# Mutations in a minibinder against a TraR/DksA family regulator

The target was a TraR/DksA family transcriptional regulator from Gammaproteobacteria, possibly one domain of the full protein.

Target sequence: MDTKQIKNKLLAQRAELLRRVAAIKADFAQGKPADFSEQTTESENDDVLRSLRLEAETEIRQINRALEQIDAGEYGTCERCGDAIPAGRLEAIPEATLCTRCA

The site was largely helical and rich in acidic residues, with nonpolar side chains such as Val48, Leu49 and Leu52 among them. A 75-residue minibinder faced it with its first and third helices.

Starting binder: QEEESEEERRRRREERMLRIFEFLMRHFRGTGGEDSEKIRENFSRYIELVENGELTDSGFSDIIRYFRQQIRRRR

Predicted complex (target, then binder):
Amino acid sequence: MDTKQIKNKLLAQRAELLRRVAAIKADFAQGKPADFSEQTTESENDDVLRSLRLEAETEIRQINRALEQIDAGEYGTCERCGDAIPAGRLEAIPEATLCTRCA
Amino acid sequence: QEEESEEERRRRREERMLRIFEFLMRHFRGTGGEDSEKIRENFSRYIELVENGELTDSGFSDIIRYFRQQIRRRR
Repeated sequence: MDTKQIKNKLLAQRAELLRRVAAIKADFAQGKPADFSEQTTESENDDVLRSLRLEAETEIRQINRALEQIDAGEYGTCERCGDAIPAGRLEAIPEATLCTRCA
Repeated sequence: QEEESEEERRRRREERMLRIFEFLMRHFRGTGGEDSEKIRENFSRYIELVENGELTDSGFSDIIRYFRQQIRRRR
């Protein structure tokens, strides 16, 4: 794999995820109704949005770790056990820093 | 000023439902879980139900609860 191509793909993925996080934050900033009858529905909406934001932020952190591995010349090595990360896994998940067993 | 009419409250809720569906659609489109075209078709149908006033609060909750369980998709 060409590490320059992988790095560009990771940067594009991170940019999209950052836009998602910003859009979710903007939704939270719009305020909520004070009506108690809507509290349960709004709580479920907030939970979904928190889950989406948390997952996006987790993916951003994984991308940052993978970018660090590229810069260090260590891309493709599991950061937990040191084994090579399978090529098929890296093709599907370029931001992976753990092999299948350690994930 | 401090109170919404019933119709204004309904519209605001529906607008947020549509935004949440868009956030979900973007999440699943950008990852390799399900067929992204099939996911887009499902969300188009849900959006139509909201816009027609045909999606109940419990129906919406069932849908977002289902997809919330699937948000984690990269290991």

All structures and binding effects described here were computed, and however plausible, they remain predictions. Each mutant was made from, and compared with, the best design so far, termed the parent.

## F23L

With F23L, the binder was predicted to bind better. In helix 1, Phe23 had lain against target Ala23, Ile24, Asp27 and Leu49, whereas Leu23 met target Arg20 and Ile24. Binder Arg16 also came to rest against target Asp27. A smaller aliphatic side chain may have let the helix settle more comfortably. This mutant became the parent.

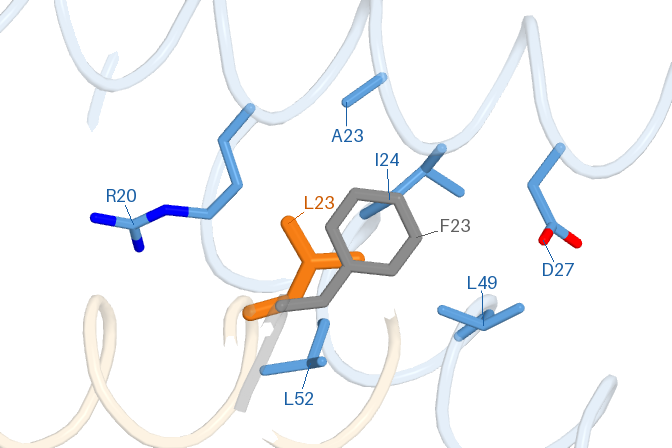
F23L near target Arg20, Ile24, Asp27 and Leu49, with the old side chain in gray, the new in orange and target residues in blue. These views use one predicted model apiece and draw its polar contacts as dashes; a bond that most other predictions lack is treated as absent in the text.

## F60Y and R68M

The F60Y/R68M mutant was judged a better binder in the prediction. In helix 3, Phe60 had only grazed target Asn45, but Tyr60 packed against Thr41 and Asn45 and hydrogen-bonded to the latter. Met68 gave up the arginine's salt bridge to target Asp47, kept its packing on Asp47 and Val48, and reached Ser51. Either the added hydroxyl or the flexible nonpolar chain could have helped, and both were carried forward.

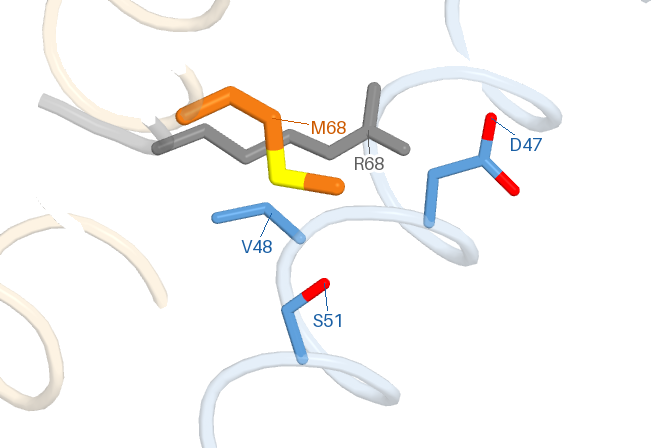
R68M beside target Asp47, Val48 and Ser51.

## T31K

The computed consequence of T31K was essentially preserved binding. Thr31, in a binder loop, had no stable target contact, while Lys31 formed a salt bridge with target Glu59. An exposed ion pair on a flexible loop may barely repay the cost of shedding water. The parent was retained.

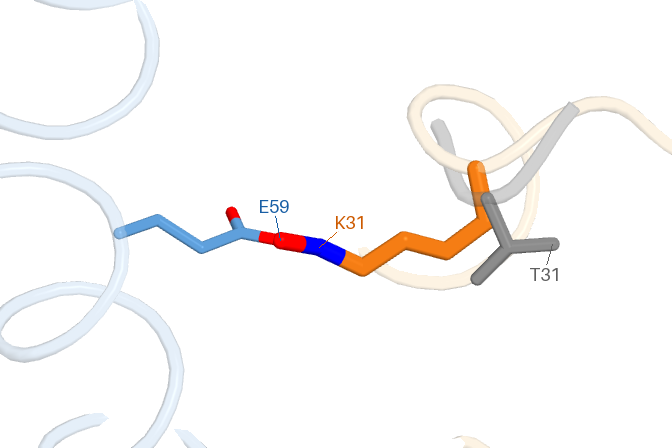
T31K and target Glu59.

## H27A and R75Q

H27A with R75Q improved the predicted affinity. In helix 1, His27 had packed on target Leu52 and Glu55, and Ala27 kept only Leu52. At the binder's C-terminus, both Arg75 and Gln75 were marginal to the interface. Binder Arg74 gained a salt bridge to target Glu55, although it also approached the like-charged Arg20, and binder Leu24 lost contact with Leu52. Removing the histidine may have freed Glu55, but the mutations were not separated. Both entered the parent.

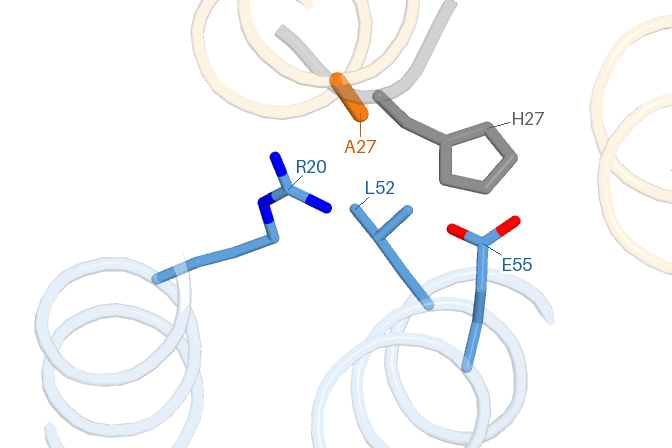
H27A with target Arg20, Leu52 and Glu55.

## M17Q

M17Q behaved in the model much like the parent, which was kept. Met17 in helix 1 had merely brushed target Thr41, and the more polar Gln17 found no lasting partner, suggesting that this position contributed little.

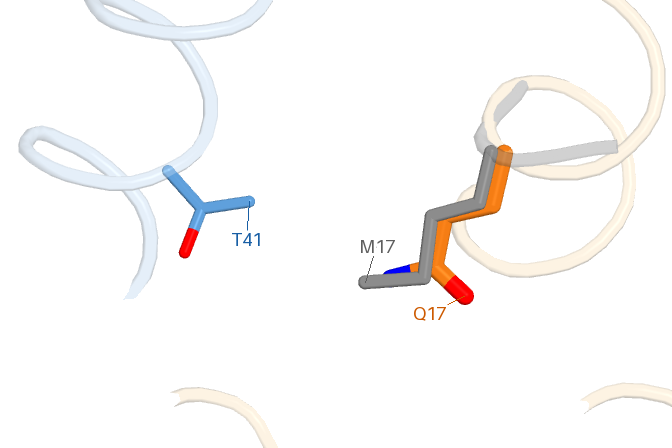
M17Q near target Thr41.

## L23P and S61N

Following L23P and S61N, the binder was expected to bind far more weakly, and no reliable complex emerged. In the parent, Leu23 lay loosely against the target around Ile24 and Leu49, and Ser61 in helix 3 hydrogen-bonded to target Glu44. Proline, lacking an amide hydrogen, could have disrupted helix 1, while the larger asparagine might have spoiled the bond to Glu44. Neither was kept.

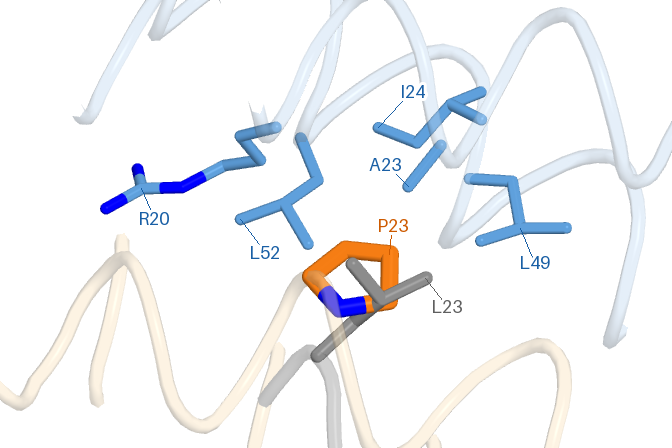
L23P laid onto the parent's pose, near target Arg20, Ile24, Leu49 and Leu52.

## A27Y and I64E

With A27Y and I64E, predicted binding became much worse, and the binder could not be placed with confidence. Ala27 had contacted target Leu52, and Ile64 in helix 3 had rested on target Glu44 and Val48. Glutamate would bring negative charge against an acidic and a nonpolar residue, and tyrosine might crowd Leu52. Either could explain the loss, and the pair was discarded.

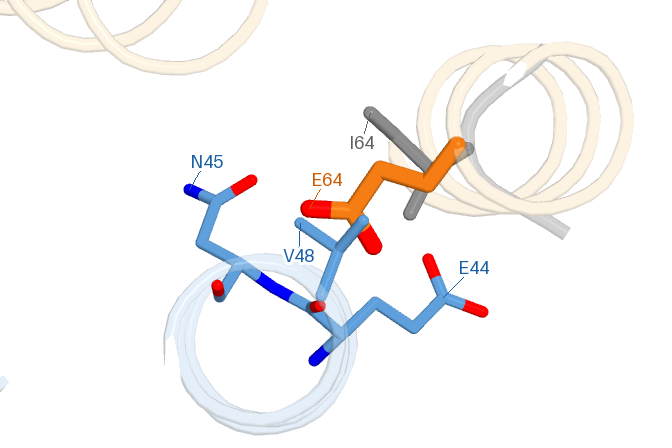
I64E laid onto the parent's pose, with target Glu44, Asn45 and Val48.

## T31K on the H27A/R75Q parent

T31K was scored against the updated parent, and its predicted binding was about equivalent. This time the lysine, like the threonine, made no persistent target contact, so the earlier bridge to Glu59 appeared incidental. It was not adopted.

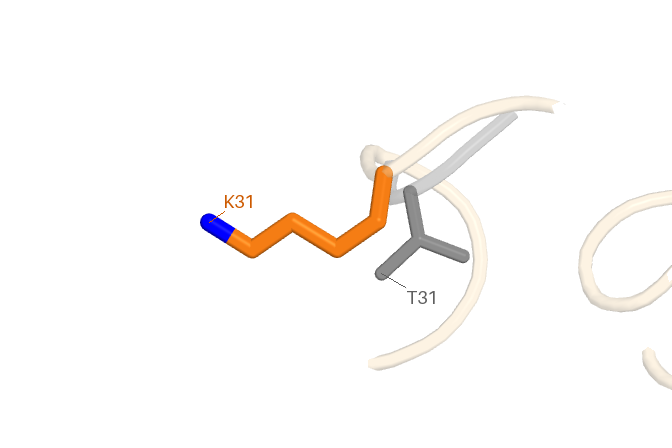
T31K, with no target residue close enough to be drawn.

## R26E and G30Q

The modelled consequence of R26E with G30Q was greatly weakened binding. Arg26 in helix 1 had formed a salt bridge with target Glu16 while lying near target Arg19, and Glu26 instead faced Glu16 with like charge. Binder position 30, in the following loop, had no steady contact as either residue, although glycine permits backbone angles that glutamine disfavors. Repulsion and loop strain were both possible causes, and the parent stood.

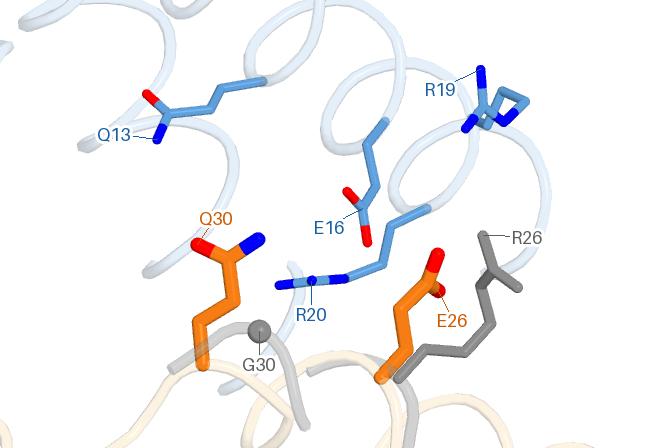
R26E and G30Q with target Gln13, Glu16, Arg19 and Arg20.

## I20A and R26M

I20A with R26M sharply worsened the predicted affinity and left no dependable pose. Ile20 in helix 1 had packed on target Asn45 and Leu49, and alanine would probably leave a gap there. Methionine at binder position 26 could not form the bridge to target Glu16. The two effects were not distinguished, and neither mutation was retained.

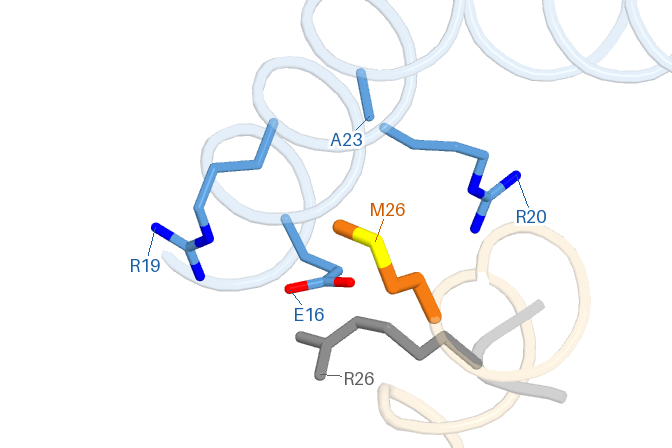
R26M near target Glu16, Arg19, Arg20 and Ala23.

## R19M and A27L

R19M/A27L behaved as a severely compromised binder in the model. Binder Arg19, in helix 1, had made a salt bridge to target Asp27 and a hydrogen bond to Gln30, whereas Met19 packed on target Leu49. Leu27 only skimmed target Leu52 and Glu55, and binder Arg74 lost its bridge to Glu55. New packing of binder Ile20 on target Val48 and Leu23 on Leu52 suggested a shifted interface that did not repay the lost polar bonds. The mutant was set aside.

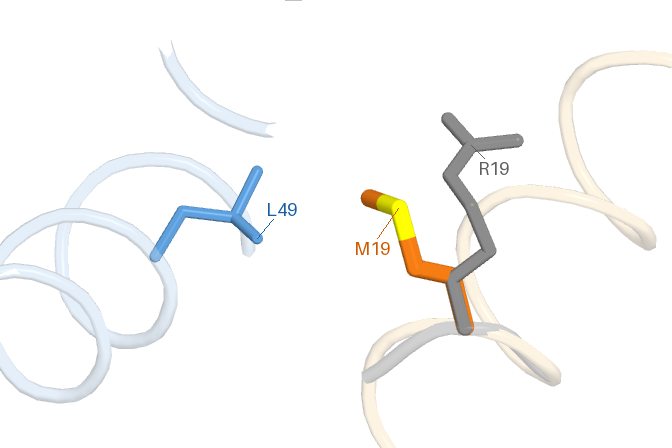
R19M near target Leu49, with the old binder laid onto the new pose.

## T31K and E41Q

Following T31K and E41Q, the binder was expected to bind about as strongly as before. Neither the loop position nor position 41 in helix 2 engaged the target steadily, before or after. Binder Arg9 lost its bridge to target Asp35, and Arg13 its packing on Glu38, suggesting that these outlying contacts mattered little. The parent was unchanged.

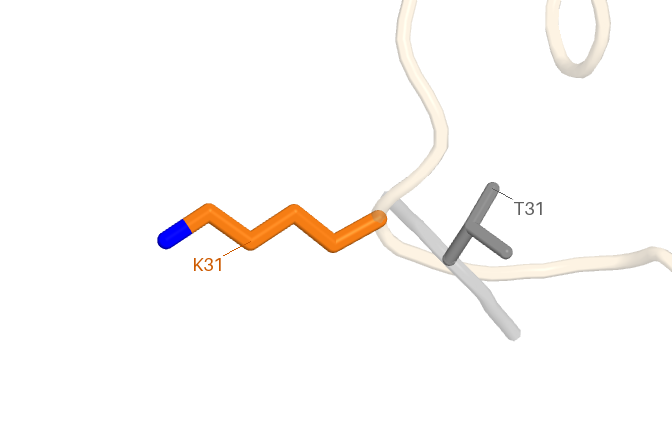
T31K, shown without target residues because none lay near enough.

## R26E

With R26E alone, the binder was predicted to bind about equally well, and the parent was kept. Glu26 lost the bridge to target Glu16 and lightly touched target Arg20, while binder Arg29 took over the pairing with Glu16. Arg26 therefore seemed dispensable. The earlier losses more probably arose from G30Q and I20A, alone or together with the accompanying change at position 26.

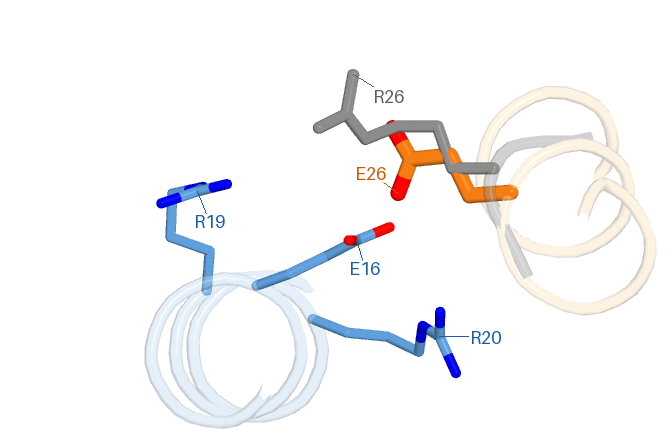
R26E with target Glu16, Arg19 and Arg20.

## I64L

The I64L mutant was judged roughly equivalent to the parent in predicted binding and was not adopted. Leu64 preserved the packing on target Glu44 and Val48 and added Asn45. This patch apparently accepted either branched nonpolar side chain.

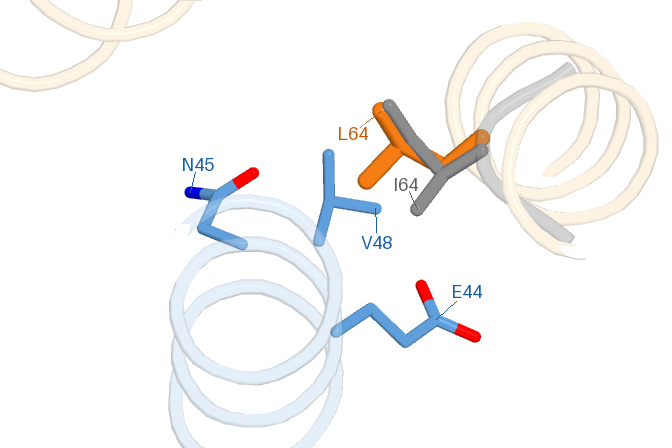
I64L against target Glu44, Asn45 and Val48.

## R19E

The computed consequence of R19E was drastically weakened binding, with no credible pose. Glutamate replaced the binder arginine that had bonded to target Asp27 and Gln30, and would be expected to repel Asp27. This isolated change supported a need for positive charge here, consistent with the R19M/A27L result. It was rejected.

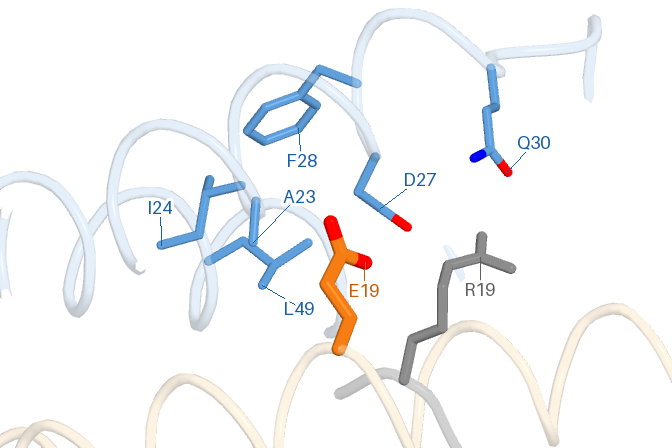
R19E laid onto the parent's pose, near target Asp27, Phe28 and Gln30.

## R16Q and R74L

R16Q with R74L greatly worsened the predicted affinity, and the complex could not be modelled reliably. Arg16 in helix 1 had bridged target Asp27, Glu42 and Asp46, an acidic cluster that neutral glutamine could not offset. Leucine at position 74 in helix 3 would remove the bridge to target Glu55, but also the repulsion from Arg20. Losing Arg16 seemed the likelier cause, though it was not tested alone. Neither mutation was kept.

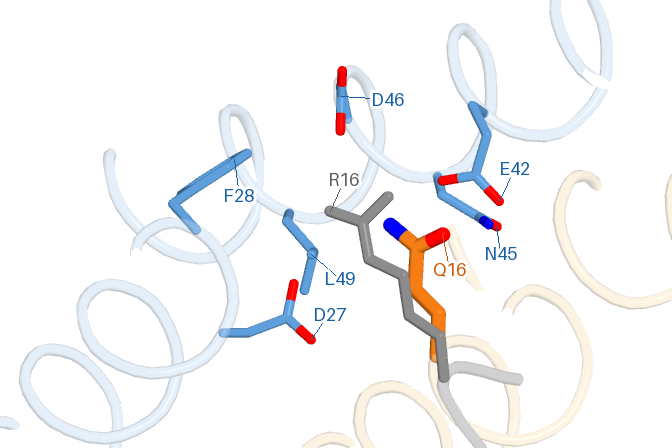
R16Q laid onto the parent's pose, with target Asp27, Glu42 and Asp46.

## The best design and what the target favored

The best design carried F23L, H27A, F60Y, R68M and R75Q. It was predicted to bind far better than the starting binder, with a confidently modelled interface.

Final binder: QEEESEEERRRRREERMLRIFELLMRAFRGTGGEDSEKIRENFSRYIELVENGELTDSGYSDIIRYFMQQIRRRQ

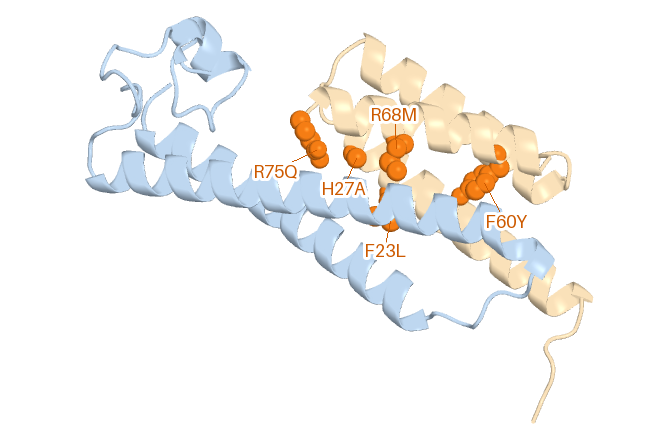
The final complex, with the target in pale blue, the binder in pale orange and side chains that differ from the start as orange spheres.

The predictions favored positive charge on helix 1 facing the acidic patch around target Asp27. The evidence was most direct for binder Arg19 and suggestive for Arg16. Alongside these, they favored aliphatic packing, with Ile20 on target Asn45 and Leu49, isoleucine or leucine at position 64 on Val48, and leucine over phenylalanine at position 23. Tyr60 at target Asn45, Met68 at Val48 and Ser51, and a small Ala27 at Leu52 all belonged to favored designs, although each arrived in a pair. Binder positions 17, 26, 31 and 41 tolerated the changes examined in otherwise comparable designs.

The clearest change to avoid was negative charge at binder position 19. Paired mutations also argued, less directly, against neutralizing Arg16 or Arg19, shrinking Ile20, placing proline at 23 or an acid at 64, enlarging Ala27, and replacing the loop's Gly30.